The target is the phosphocarrier protein NPr from Alphaproteobacteria.

Target sequence: MTDTVTRQIEIVNEKGLHARAAAKLVEVVEGFDAQAEVSQDGQTTGADSIMGLLMLAASRGTTIDVRAWGPDAEALADAVSALVADRFGEDM

Starting minibinder sequence: SLSVRERVLLEKPIFLMLPKIIPEQFAEEERKNLSGGEREEVQRDKRLAERQIEEKRQELQRKMKAVFGQ

Co-folded model of the target and the binder:
């Protein structure tokens, strides 16, 4: 019931998880009563840190793991999945 | 495995470099021919990044003091 929600999400935008994409992800996370961590290739960072997200260097075609917890964890995970699938609002 | 002290020493140069990289990426976005709404979104994202850069700088200063200045 208060368990974590986990998603595997493929990066599909051309620039990957660059500075603006990271900022948009953090903005989404801040909108929910929940917390999340993002992991790739054994590296983990809080989903609330632009610098941490940039250090993952997630590029198009790679997969990130999102682990969310808290009252809104499911909604947060859905919103992050939707944001990434929408290419962070980018045309490419 | 690395101690906390060793990890902070390895992380400091990276965290000093990222605050330079992030503004450069936003400058690239700002040079694009953007609509007014897109431009507002870029500025909102930029302000968030600037806030986090300052917060991380202060956090690193506290960690350096706690690990090395005691």
């Amino acid at each position: 019931m208060t368990d974590t929600v986990t998603r595997q999400i493929e990066i599909v935008n051309e620039k990957g998880l660059h500075a603006r994409a990271a900022a948009k992800l953090v903005e989404v996370v801040e909108g929910f009563d929940a917390q999340a961590e993002v992991s790739q290739d054994g590296q983990t960072t809080g989903a609330d840190s632009i610098m941490g997200l940039l250090m993952l260097a997630a590029s198009r075609g790679t997969t990130i793991d999102v682990r969310a917890w808290g009252p809104d964890a499911e909604a947060l995970a859905d919103a992050v999945s939707a944001l990434v699938a929408d290419r962070f609002g980018e045309d490419m | 495995s690395l101690s906390v002290r060793e990890r902070v020493l390895l992380e400091k140069p990276i965290f000093l470099m990222l605050p330079k990289i992030i503004p450069e990426q936003f400058a690239e976005e700002e040079r694009k021919n953007l609509s007014g709404g897109e431009r507002e979104e870029v500025q909102r994202d930029k302000r968030l990044a600037e806030r986090q850069i300052e917060e991380k700088r202060q956090e690193l200063q506290r960690k350096m003091k706690a690990v090395f200045g005691q």

All structures and outcomes described here are computed from models of the binding interface rather than measured.

## Step 1: R51E

Arg51, on the binder's second helix, forms a salt bridge with target Glu30. When R51E reverses its charge, predicted affinity falls sharply, and the starting design remains the template. The variant cannot be placed reliably on NPr, probably because an attractive pair has become two carboxylates that repel each other.

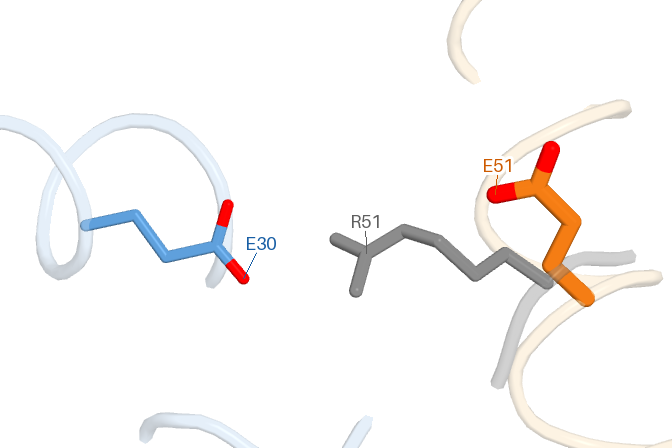
R51E beside target Glu30, with the old side chain in gray, the new one in orange and the target residue in blue. Each close-up shows one of several predicted models, with close polar atoms joined by dashes; the discussion ignores those that don't recur across predictions.

## Step 2: F15M, L18Q and I22V

On the binder's first helix, Phe15 and Leu18 lie against target Met51 and Met55, while Ile22 touches target Ala19 and Leu54. Changing all three is predicted to impair binding severely, and the template is kept. No dependable binding mode emerges. A polar glutamine and a shorter valine may cover this nonpolar patch poorly, although the three effects cannot be separated.

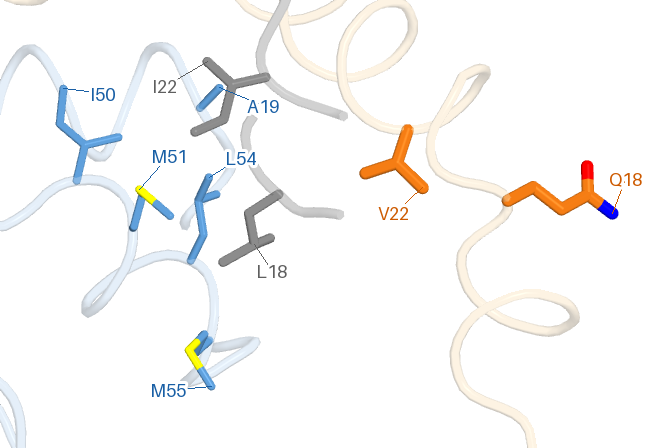
I22V and L18Q, overlaid on the template's pose, with target Ala19, Ile50, Met51, Leu54 and Met55.

## Step 3: K12Y and D45L

Binder Lys12, in helix 1, has no steady partner on NPr. Asp45, in helix 2, touches target Ala23 and forms salt bridges with target Arg20 and Lys24, but also sits near the negative Glu27. The double variant is predicted to bind far better and becomes the template.

Leu45 rests against target Ala23, Lys24 and Glu27, while binder Glu41 still pairs with both basic residues. Removing a charge that repels Glu27 plausibly outweighs the lost salt bridges. Tyr12 makes no lasting contact, but a contribution from it cannot be excluded.

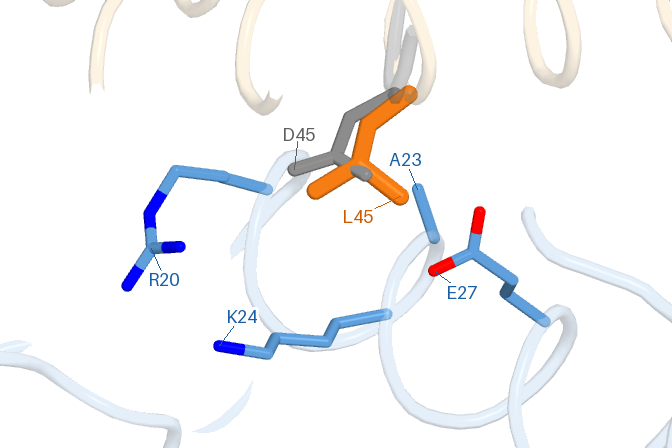
D45L among target Arg20, Ala23, Lys24 and Glu27.

## Step 4: L48Y

Leu48, a turn farther along binder helix 2, nestles against target Val26, Glu27 and Ile50. The calculation strongly disfavors tyrosine here, so leucine stays. The model gives no trustworthy arrangement of the two proteins, perhaps because the long, rigid phenol side chain does not fit this space.

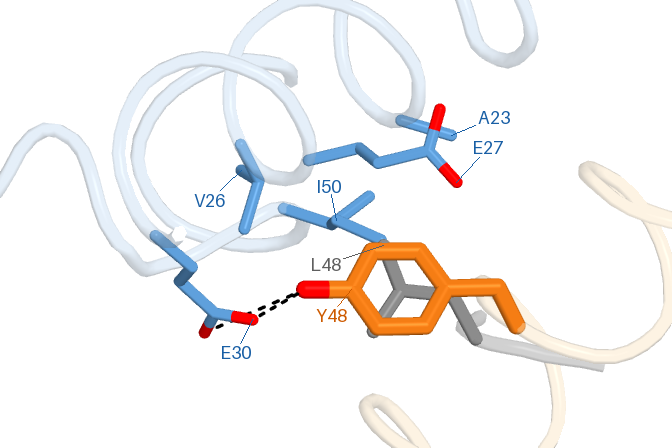
L48Y with target Ala23, Val26, Glu27, Glu30 and Ile50.

## Step 5: L45I and A49I

In binder helix 2, Leu45 contacts target Ala23, Lys24 and Glu27, and Ala49 just grazes target Ile50. Isoleucine at both positions is predicted to destabilize the complex greatly, and neither is retained. The binder's placement becomes uncertain. Branching near the backbone at 45 or extra bulk at 49 could keep the helix from seating.

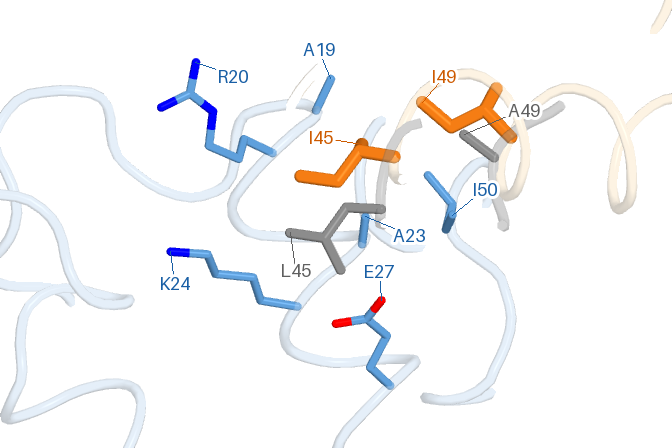
L45I and A49I with target Ala19, Arg20, Ala23, Lys24, Glu27 and Ile50.

## Step 6: P13A, K20R and P23Y

Binder Pro13, Lys20 and Pro23 belong to helix 1, and none consistently touches NPr. With all three replaced, predicted affinity rises substantially, and this variant is the new template.

The new side chains make no steady target contact either, and binder Glu29 even loses its salt bridge to target Arg20, so the contacts do not explain the gain. Proline lacks the amide hydrogen needed for helical hydrogen bonding, and removing two may give a more regular helix, though no single change can be credited.

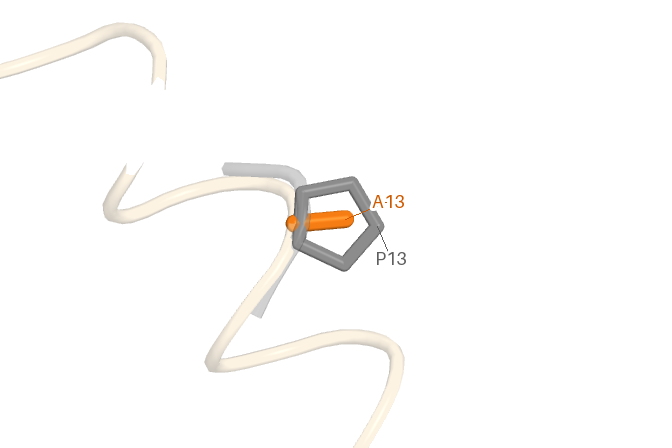
P13A, with no target residue near enough to be drawn.

## Step 7: K32H, L45R and K56I

Lys32, in the binder's loop, lies near the like-charged target Lys15. In helix 2, Leu45 covers target Ala23, Lys24 and Glu27, and Lys56 leans on target Met51. Together the changes are predicted to impair binding heavily, leaving the template as it is. No convincing complex is found. One possible cause is that Arg45 brings positive charge beside target Arg20 and Lys24.

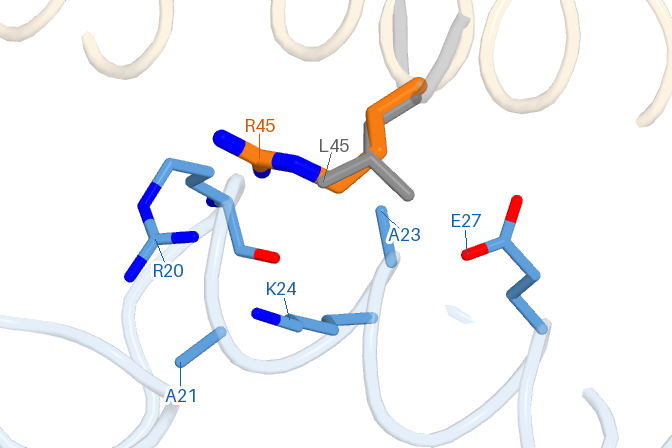
L45R, superimposed on the template's pose, with target Arg20, Ala21, Ala23, Lys24 and Glu27.

## Step 8: P19V

Pro19 of binder helix 1 touches target Met51 in the starting design but has no steady contact in the current template. P19V is predicted to improve binding and is carried forward. Valine also stays clear of NPr, and binder Ile22 loses its contact with target Ala19. The benefit is therefore likely to be indirect, perhaps from restoring a backbone hydrogen bond within the helix.

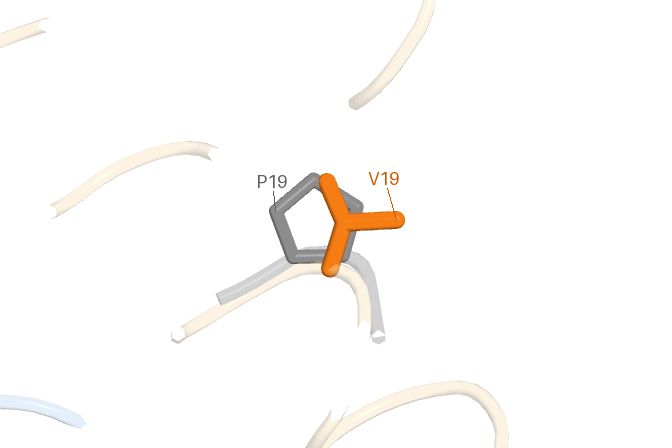
P19V, with no target residue within drawing range.

## Step 9: F15W

Phe15, in binder helix 1, now rests on target Met51 alone. With tryptophan in its place, predicted affinity is essentially unchanged, and the template keeps phenylalanine. Trp15 meets the same methionine, which suggests that either ring serves and the larger one finds nothing more to cover.

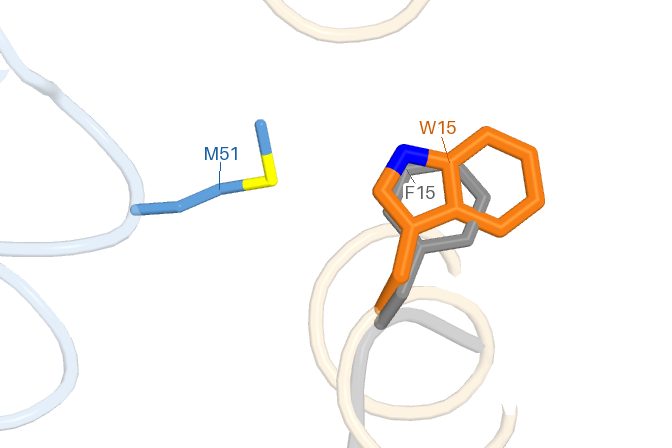
F15W next to target Met51.

## Step 10: V42H, L45Q and L48H

Along binder helix 2, Val42 brushes target Arg20, Leu45 meets target Ala23, Lys24 and Glu27, and Leu48 meets target Val26 and Glu27. The triple variant is predicted to bind worse and is set aside.

His42 lies against target Arg20, Gln45 forms a hydrogen bond with that arginine, and His48 forms one with target Glu30. Polar groups must shed water to make such bonds, and that cost may go unrepaid, particularly for His48 beside the target's nonpolar Val26 and Ile50.

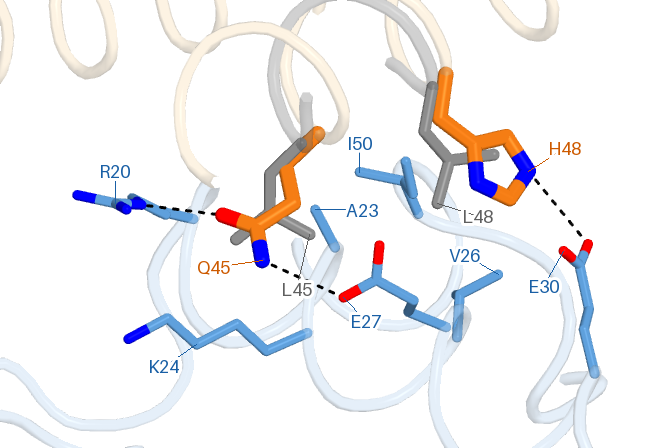
L45Q and L48H with target Arg20, Ala23, Lys24, Val26, Glu27, Glu30 and Ile50.

## Step 11: L45N

Here binder Leu45, lying across target Ala23, Lys24 and Glu27, is changed on its own. The calculation has no clear preference, so leucine remains. Asn45 trades those contacts for packing and a hydrogen bond with target Arg20. Asparagine resembles the original aspartate but is neutral, which suggests that losing the negative charge matters more here than gaining a hydrophobic side chain.

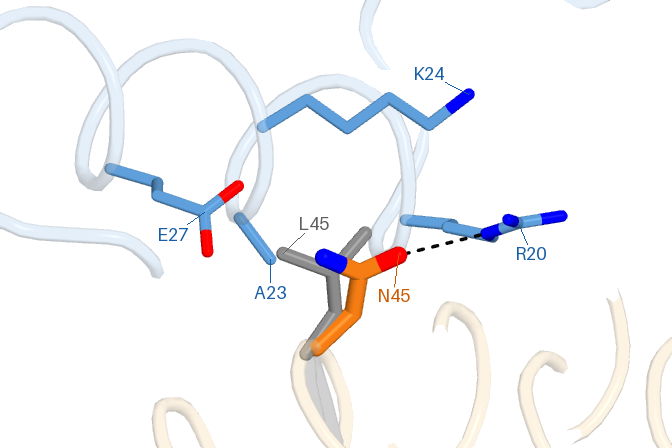
L45N among target Arg20, Ala23, Lys24 and Glu27.

## Step 12: Q58K

Gln58, in binder helix 2, has no regular contact with NPr. Q58K is predicted to bind about as well as the template and is not adopted. Lysine finds no partner either, so its charge is presumably too remote to matter.

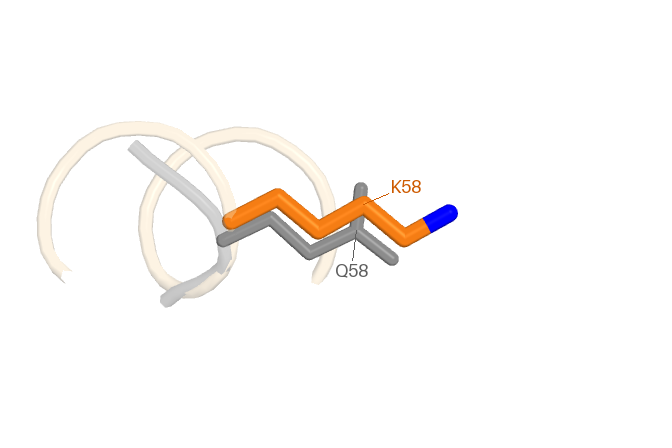
Q58K, with no target residue close enough to show.

## Step 13: Q25F and L45M

Gln25, in binder helix 1, touches target Ala19 and forms a hydrogen bond with its backbone, while Leu45 occupies its site on target Ala23, Lys24 and Glu27. Predicted affinity falls steeply with these changes, and the template stands.

Phe25 contacts target His18, Ala19 and Arg20, and Met45 adds Arg20 to leucine's partners. However, the backbone hydrogen bond is gone, and binder Phe26 loses its hold on target Ala19 and Arg20. The new ring may displace its neighbor, although methionine could share responsibility.

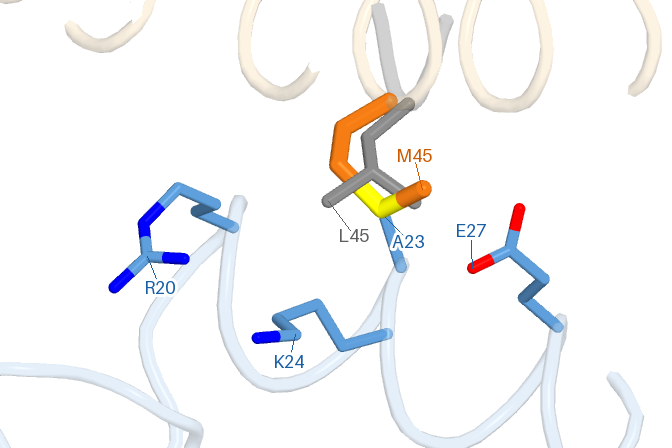
L45M with target Arg20, Ala23, Lys24 and Glu27.

## Step 14: I22Y, E29T and L45Y

In binder helix 1, Ile22 touches target Leu54, and Glu29 pairs with target Lys15 while lying against Arg20 and near Glu90. Binder Leu45 contacts target Ala23, Lys24 and Glu27. This combination is strongly disfavored by the calculation and is dropped.

Tyr22 shifts to target Ala19, Ile50 and Met51, while binder Phe15 and Lys56 both lose Met51. Thr29 gives up the salt bridge, and Tyr45 adds a hydrogen bond to target Glu27. The new contacts seem to come at the expense of more useful ones.

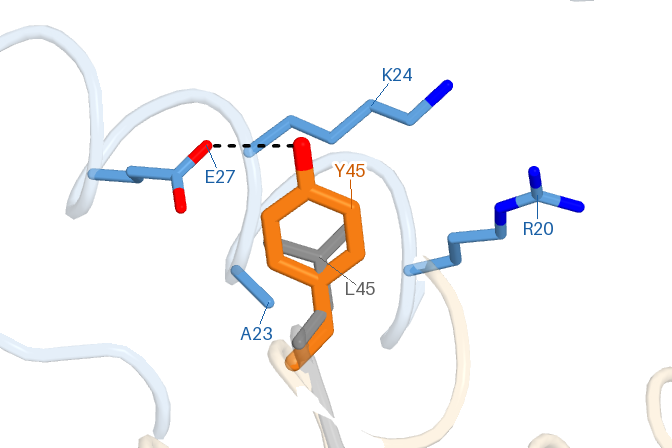
L45Y beside target Arg20, Ala23, Lys24 and Glu27.

## Step 15: E29Q

Binder Glu29 lies on target Arg20, attracted by target Lys15 but close to the negative Glu90. Neutralizing it is predicted neither to improve nor to impair binding appreciably, and glutamate is kept. Gln29 only skims target Lys15, His18 and Arg20. The lost attraction and the relieved repulsion may roughly cancel.

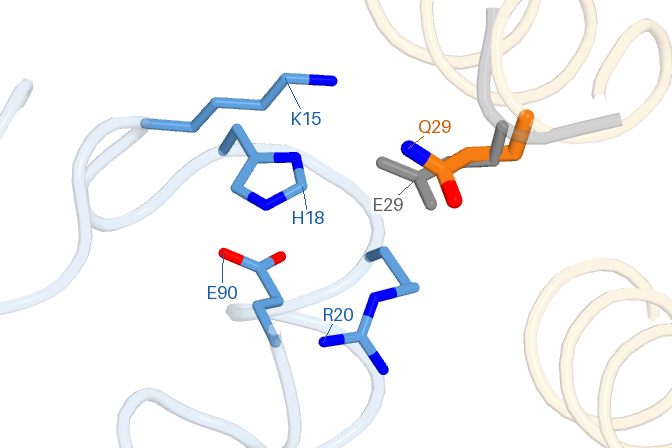
E29Q with target Lys15, His18, Arg20 and Glu90.

## Step 16: E41K and I53R

In binder helix 2, Glu41 forms salt bridges with target Arg20 and Lys24, whereas Ile53 hardly reaches target Met51. The pair of changes is predicted to destabilize the complex, so the template is unchanged. Lys41 has no steady partner, and Arg53 remains marginal. Losing the salt bridges is the likeliest cause, though it is not tested alone.

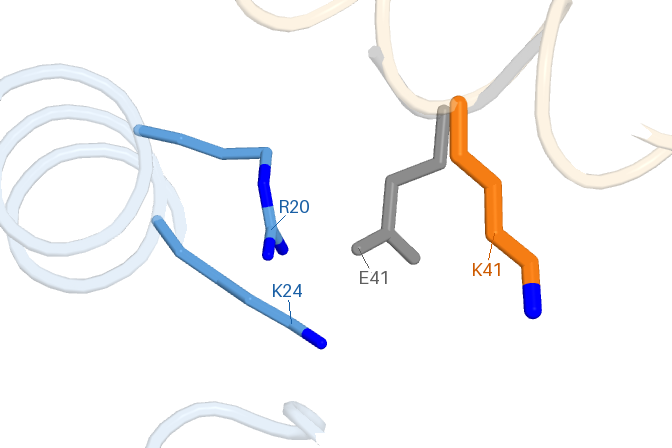
E41K with target Arg20 and Lys24.

## Step 17: I22Y and A49P

Binder Ile22, in helix 1, sits on target Leu54, and Ala49, in helix 2, lightly touches target Ile50. The variant is predicted to bind far worse and is discarded. Its position on NPr cannot be assigned with confidence. Proline may distort helix 2, and tyrosine may be too bulky for the site at 22.

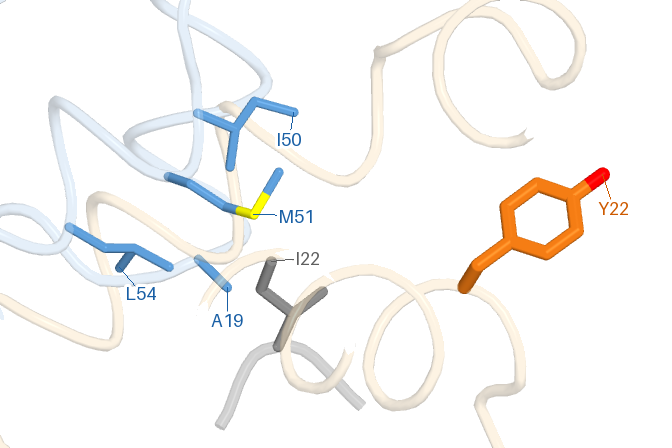
I22Y, laid over the template's pose, with target Ala19, Ile50, Met51 and Leu54.

## The resulting design

The best design is the template from step 8. It carries K12Y, P13A, P19V, K20R, P23Y and D45L, and is predicted to bind far better than the starting design.

Final sequence: SLSVRERVLLEYAIFLMLVRIIYEQFAEEERKNLSGGEREEVQRLKRLAERQIEEKRQELQRKMKAVFGQ

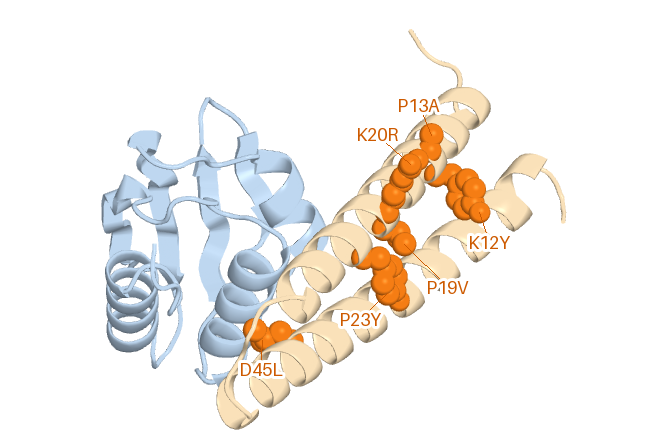
The final complex, with NPr in pale blue, the binder in pale orange and the side chains that differ from the start as orange spheres.

## What NPr wants from a binder

The predictions favor nonpolar side chains at binder positions 14, 15, 18 and 22, covering target Met51, Leu54 and Met55, and leucine at 48 against target Val26 and Glu27. Binder Phe26 covers target Ala19 and Arg20, while Gln25 and Gln52 form hydrogen bonds with the target's backbone.

Around this core, the models favor complementary charges: binder Glu41 facing target Arg20 and Lys24, and binder Arg44 and Arg51 facing target Glu27 and Glu30. Position 45, between opposite target charges, does best with a neutral residue of modest size, either leucine or asparagine. Helix 1 fares better with its prolines replaced, even where the replacements do not touch NPr.

The calculations argue against a negative charge at binder position 51 and tyrosine at 48. Less certainly, since these changes come in combinations, they also disfavor positive charge at 41 or 45, aromatic rings at 22 or 25, polar residues at 18 or 48, and bulk or proline at 49.